The target is a DUF2513 domain-containing protein from Bacillus.

Target sequence: MELKHDCIRDLLLALEKNLGLYRALKKSEILEMESLKKYSLEDIVYTISKLKEAGYIKAKFYLGGEFLVSEITYDGHQFLDNVRDPEVWAMTKTSASKVGGASLNILKEIALTYVKQKLGLS

Starting nanobody, numbered sequentially along the chain: QVQLQESGGGLVQAGGSLRLSCAASGNLLNILLMGWYRQAPGKEREFVAGIFPSGLTVYADSVKGRFTISRDNAKNTVYLQMNSLKPEDTAVYYCAVIQVVIGGSLVLLDYWGQGTQVTVSS

Predicted starting complex, target first:
């Protein structure tokens, strides 16, 4: 199962917009979001599972294939902030191909380098 | 300009070990990755291992558990410890540096050494 990089960013942006202090999102709510309709159920579920594994979101999976996303974590917000800039994101994806694919940790490292360079901090 | 000098290649029997070294000099600002690629006869150059400025390492699946990349920041040198070598590891090994440069937009510059031959006999 391939981890689609754009699904990572689009899912985090959609969660940022729709999660609230007292509002978690269930499977049906996530699948109905306009920005996510271009992705299959399998892509969305796989991306949620990997974001949970990486500690970027809090999510629970239930019997019968239901899931609930309750939070973007501190690390998840930091990752999203680094990849929010479309130029940084495009270059991050291009760079990931040079290392034979990329885990979330590798994408984070690449994006951070570009953010630092763009700000003149490196 | 970045200059790279590899050393440590040679002929070794299957199951043996080699340690490659790559000394980097020149303008070493804004490095995204230092690492190793290899090219076997009749094949495309492929990623082997890399190390990010943070110390995070990444490996191709074919070498995980057998190869270890490390870095000596004081000498601007990266090392590739290759254990449990197989005939399939026979290739020219290239040291590489990927640098990020801003010139209006983000730009990648790839620097390569001349390569060092590794031959693994059965």
């Amino acid at each position: 199962m391939e981890l689609k990089h754009d699904c990572i960013r689009d899912l985090l942006l959609a969660l940022e917009k729709n999660l609230g202090l007292y509002r978690a999102l269930k499977k049906s709510e996530i699948l109905e979001m306009e920005s996510l309709k271009k992705y299959s159920l399998e892509d969305i579920v796989y991306t949620i599972s990997k974001l949970k594994e990486a500690g970027y979101i809090k999510a629970k999976f239930y019997l019968g294939g239901e899931f609930l996303v309750s939070e973007i974590t501190y690390d998840g917000h930091q990752f999203l902030d680094n990849v929010r800039d479309p130029e940084v994101w495009a270059m991050t994806k291009t760079s990931a191909s040079k290392v034979g694919g990329a885990s979330l940790n590798i994408l984070k490292e690449i994006a951070l380098t570009y953010v630092k360079q763009k700000l003149g901090l490196s | 300009q970045v200059q790279l000098q590899e050393s440590g290649g040679g002929l070794v029997q299957a199951g043996g070990s080699l340690r490659l070294s790559c000394a980097a000099s020149g303008n070493l600002l804004n490095i995204l990755l230092m690492g190793w690629y290899r090219q076997a006869p009749g094949k495309e150059r492929e990623f082997v291992a890399g190390i990010f400025p943070s110390g995070l390492t990444v490996y191709a699946d074919s070498v995980k558990g057998r190869f270890t990349i490390s870095r000596d920041n004081a000498k601007n040198t990266v090392y590739l410890q290759m254990n449990s070598l197989k005939p399939e590891d026979t290739a020219v090994y290239y040291c590489a540096v990927i640098q990020v440069v801003i010139g209006g937009s983000l730009v990648l510059l790839d620097y390569w050494g001349q390569g060092t031959q590794v031959t693994v006999s059965s």

Every structure and outcome here is a model's prediction, untested by experiment.

## Design 1: positions 32, 33, 110

The binder mutations are L to M at position 32, L to G at 33 and D to L at 110. Put simply, they are predicted to make it stick far less tightly. No reliable pose emerges, so we only know what is at stake: CDR1 packing on target I110 and T113, a light touch on target V99, and a salt bridge to target K98. The starting nanobody remains the baseline.

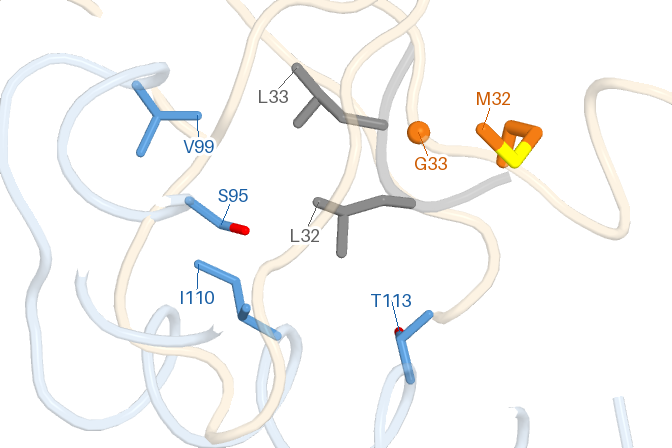
L to M at 32 and L to G at 33, overlaid on the earlier pose, with old side chains gray, new ones orange, and target S95, V99, I110 and T113 blue. Dashes in these pictures mark polar contacts in a single prediction; only those that persist from model to model count as bonds in the text.

## Design 2: positions 52, 102, 105

With F to L at position 52, I to R at 102 and S to G at 105, predicted affinity is about level, and the baseline stays. The smaller L52 keeps target E109 but loses target I106 and I110, while R102 adds a hydrogen bond to the backbone of target K118. Loss and gain may cancel.

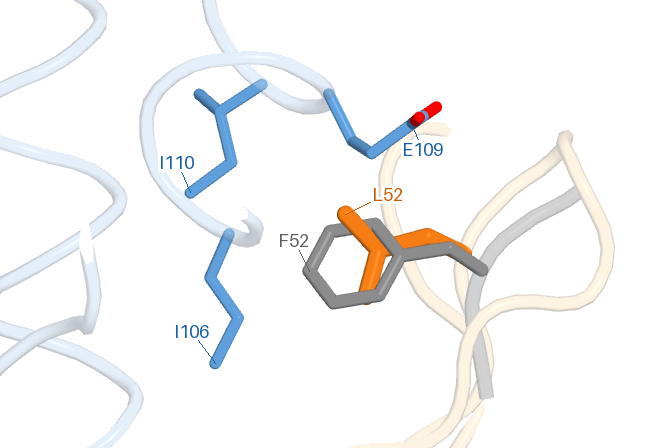
F to L at 52, beside target I106, E109 and I110.

## Design 3: positions 32, 58, 108

Versus the baseline, a design with L to Y at position 32, V to A at 58 and L to M at 108 is predicted to bind far worse. The original residues cover largely nonpolar target surface, including I110, I106 and M91. The variant cannot be placed with confidence, so contacts offer no explanation.

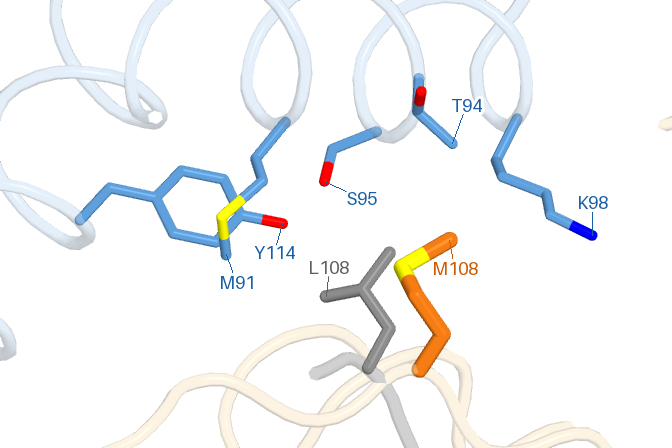
L to M at 108, among target M91, K98 and Y114.

## Design 4: positions 54, 101, 102

Next come S to R at position 54, V to R at 101 and I to H at 102. Together they make the modelled binder stick more tightly, and this becomes the baseline.

S54 hydrogen bonds to target E109; the longer, positive arginine makes that a salt bridge and also lies against target L112. H102 keeps target Q117 and adds target K118, while R101 only grazes that glutamine. The salt bridge is an attractive explanation, though no design isolates it.

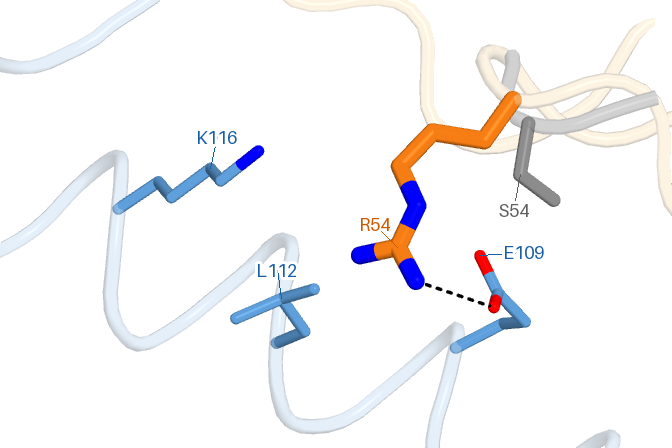
S to R at 54, with target E109, L112 and K116.

## Design 5: position 105

S to D at position 105 brings no real departure in predicted affinity and is not kept. Serine hardly reaches target E87, and aspartate puts a second negative charge near it. Any repulsion seems cheap at so marginal a contact.

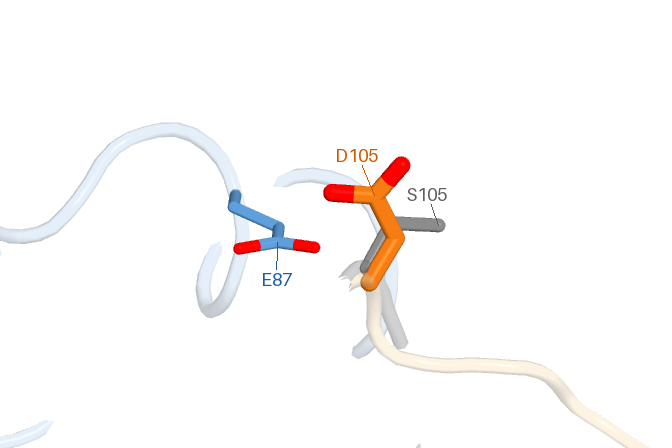
S to D at 105, near target E87.

## Design 6: position 110

Against the baseline, D to L at position 110 alone is predicted to bind far better, and it is carried forward.

The contacts do not readily explain this. The salt bridge to target K98 disappears and leucine finds no steady partner, while binder L108 trades target M91 and Y114 for target S95. Perhaps stripping water from the aspartate costs more than its salt bridge repays. The same mutation is in design 1, which suggests the trouble there lies in CDR1.

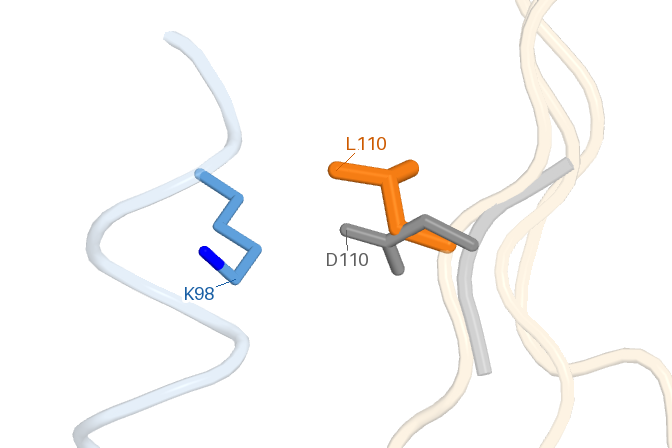
D to L at 110, beside target K98.

## Design 7: positions 98, 103, 105

I to L at position 98, G to R at 103 and S to R at 105 are predicted to tighten binding, and all three join the baseline.

Direct contacts say little. Position 98 shifts its faint touch from target K98 to V99, R103 has no steady partner, and R105 only brushes target E87. Nearby, binder V100 gains target T113 and binder L108 loses target S95, so CDR3 may be settling differently.

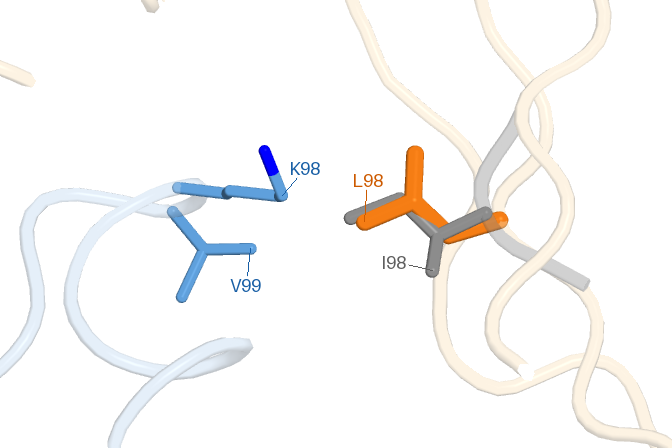
I to L at 98, near target K98 and V99.

## Design 8: positions 32, 54, 98

For L to I at position 32, R to L at 54 and L to F at 98, computed affinity declines from the baseline. I32 adds target Y114 and F98 rests on target K98, but L54 cannot form the salt bridge to target E109, and binder V58 leaves target I106. The new packing apparently fails to cover the losses.

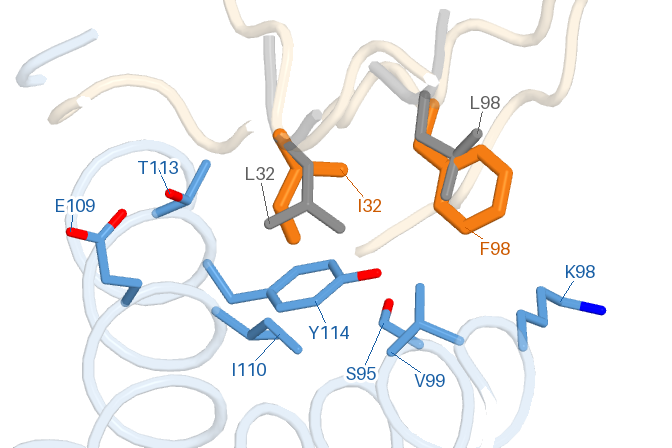
L to I at 32 and L to F at 98, with target K98, I110, T113 and Y114.

## Design 9: positions 31, 101, 110

Versus the baseline, the combination of I to V at position 31, R to P at 101 and L to M at 110 is expected to bind worse. M110 lies against target K98, as L110 now does in the baseline. P101 gains a backbone hydrogen bond to target Q117, but binder N30 loses its own bond there, H102 leaves target K118, and V31 no longer brushes target T113. These losses may outweigh the gain.

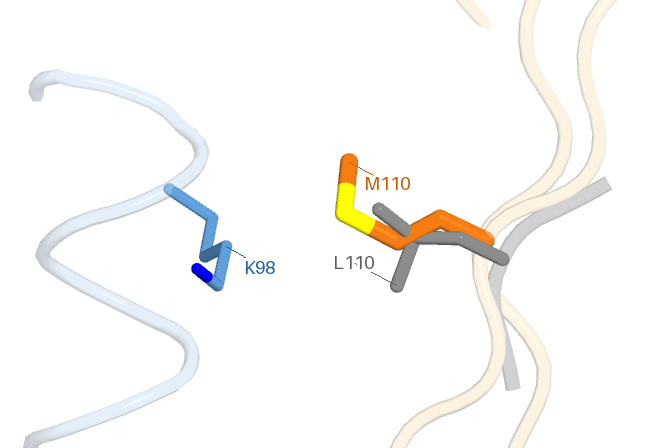
L to M at 110, beside target K98.

## Design 10: positions 30, 106, 110

N to Y at position 30, L to M at 106 and L to Y at 110 leave the modelled binder sticking about as before, so the baseline stands. Y30 exchanges the hydrogen bond to target Q117 for bonds to the target backbone at G120 and L121, with extra packing. M106, however, loses target M91 and Q117, while Y110 stays on target K98. This looks like an even trade.

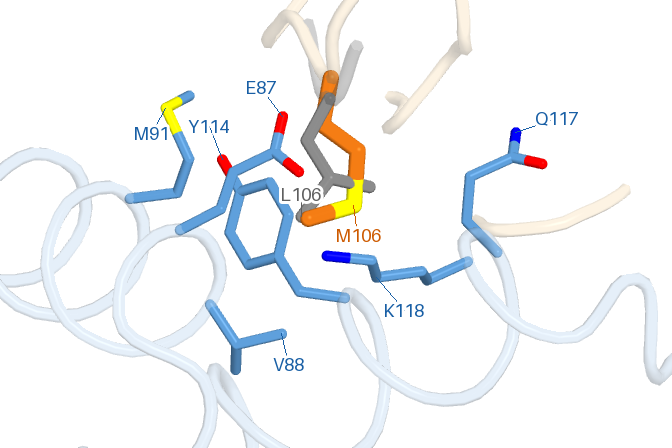
L to M at 106, among target V88, M91, Y114 and Q117.

## Design 11: positions 31, 54, 106

With I to T at position 31, R to K at 54 and L to M at 106, predicted affinity falls. This time M106 keeps all of leucine's partners, and T31 loses only a faint contact. K54, though still positive, misses target E109 and sits near the like charge of target K116. Arginine's reach and shape may therefore matter, although binder V100 and H102 also lose packing.

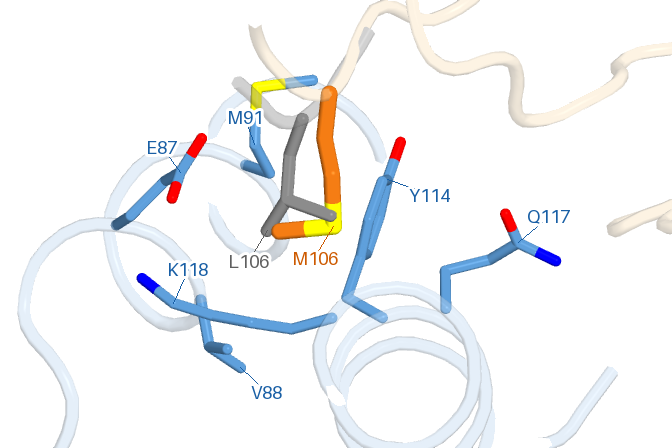
L to M at 106, with target E87, M91, Y114 and K118.

## Design 12: positions 30, 32, 54

Compared with the baseline, a binder carrying N to T at position 30, L to W at 32 and R to K at 54 is predicted to bind far worse. Both the hydrogen bond to target Q117 and the salt bridge to target E109 go. The bulky W32 reaches target S95 but may displace its neighbours, since binder V100 loses target T113 and binder L56 loses target N105.

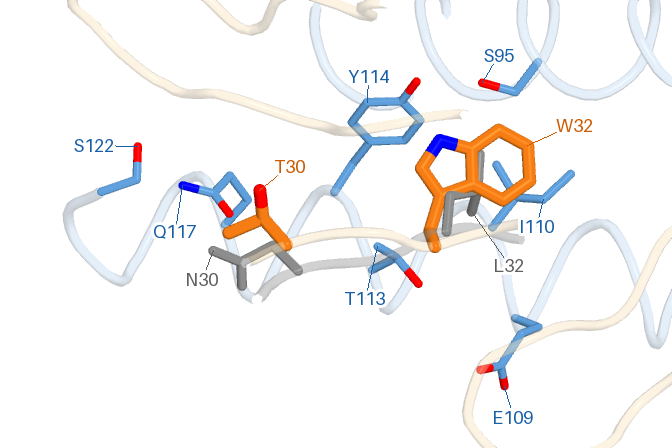
L to W at 32 and N to T at 30, with target S95, I110, T113 and Q117.

## Design 13: positions 32, 100, 108

Here we have L to Y at position 32, V to Y at 100 and L to Q at 108. Put simply, the predicted grip is far looser. No dependable pose is found. Crowding is plausible, since two tyrosines replace smaller residues that both lie on target T113, but the polar Q108 could also contribute.

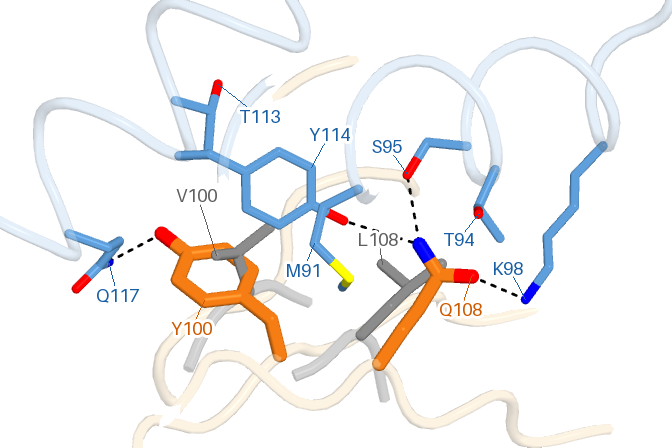
L to Q at 108 and V to Y at 100, with target K98, T113, Y114 and Q117.

## Design 14: positions 32, 108, 110

L to F at position 32, L to P at 108 and L to M at 110 bring a steep decline in computed affinity. Like tryptophan, F32 reaches target S95 while binder V100 loses target T113. P108 moves onto target M91, and neither it nor M110 holds target K98. Every design with an aromatic at 32 has fared badly, though always alongside other mutations.

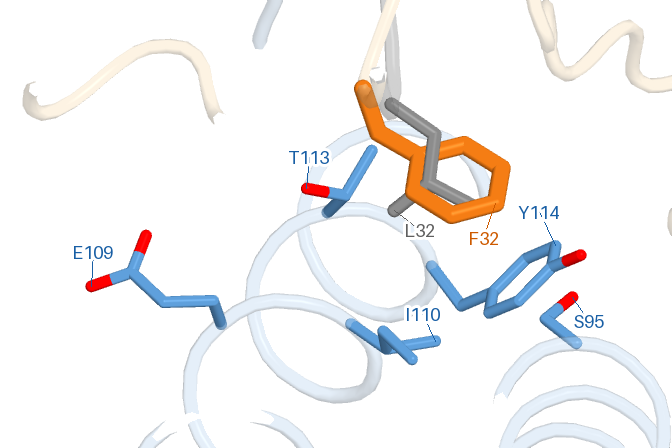
L to F at 32, among target S95, I110 and T113.

## Design 15: position 106

Versus the baseline, L to K at position 106 is predicted to bind far worse. Leucine nestles among target E87, V88, M91, Y114, Q117 and K118. Lysine retains the backbone hydrogen bond to target E87, but its packing shrinks to target Y114 and K118, and binder N30, V100 and H102 lose interactions too. This single mutation suggests the site wants a hydrophobic side chain, despite the nearby glutamate.

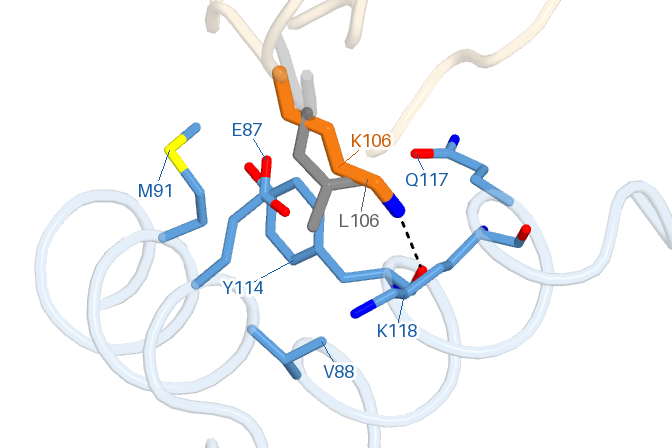
L to K at 106, among target E87, V88, M91, Y114 and K118.

## Design 16: positions 31, 106, 108

I to F at position 31, L to I at 106 and L to V at 108 make the modelled binder stick far less tightly. Position 31 still only skims target T113. I106 loses target Q117, V108 swaps target K98 for Y114, and binder F52 slips off target I106. These changes look modest for such a drop; branching close to the backbone may suit this stretch of CDR3 poorly.

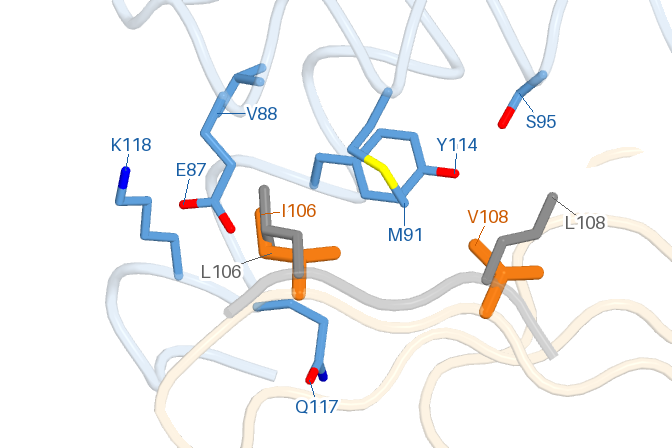
L to I at 106 and L to V at 108, with target M91, Y114 and Q117.

## Design 17: positions 30, 100, 102

With N to L at position 30, V to Q at 100 and H to Y at 102, predicted affinity drops far below the baseline. All three give up something at target Q117: L30 touches it but loses the hydrogen bond, while Q100 and Y102 no longer lie against it. That shared loss is a likely cause.

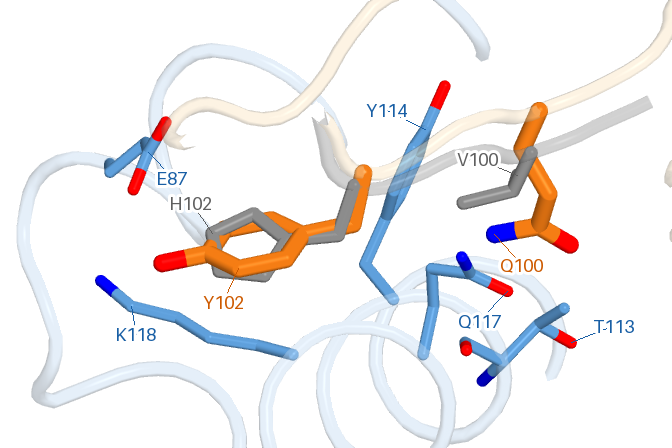
V to Q at 100 and H to Y at 102, with target T113, Y114, Q117 and K118.

## What the target wants

The best is design 7, predicted to bind far better than the start. It carries R54, R101 and H102 from design 4, L110 from design 6, and its own L98, R103 and R105.

Final sequence: QVQLQESGGGLVQAGGSLRLSCAASGNLLNILLMGWYRQAPGKEREFVAGIFPRGLTVYADSVKGRFTISRDNAKNTVYLQMNSLKPEDTAVYYCAVLQVRHRGRLVLLLYWGQGTQVTVSS

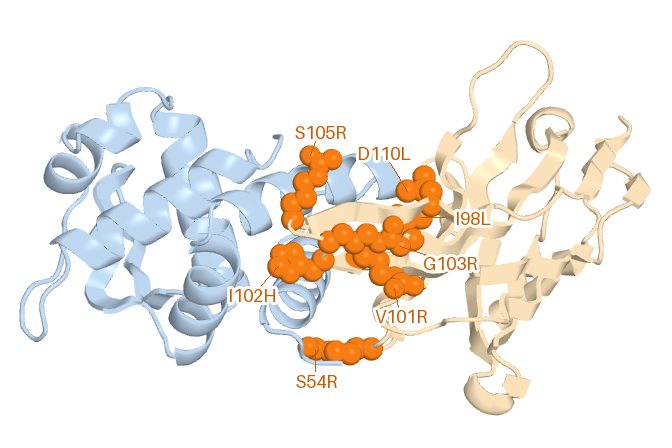
The final complex, with the target pale blue, the binder pale orange and side chains that differ from the start as orange spheres.

The predictions favor a largely hydrophobic binder face laid along the target's helices. The clearest preferences are leucine over lysine at 106, among target V88, M91 and Y114, and leucine over aspartate at 110, which joins binder L108 against target K98. Binder L32 and V100 supply aliphatic packing around target T113. Binder F52, L56 and V58 cover target I106, while binder L33 and F47 cover target V99.

The favored polar contacts are specific: binder R54 pairs with target E109, binder N30 hydrogen bonds to target Q117 with H102 alongside, and binder Y37 bonds to the backbone of target K98.

Designs with several mutations argue, less directly, against aromatics at 32, replacing R54, enlarging V100 or loosening the hold on target Q117. Nor do the predictions reward charge matching for its own sake: at both 106 and 110, leucine does far better than a residue of opposite charge to its target neighbour.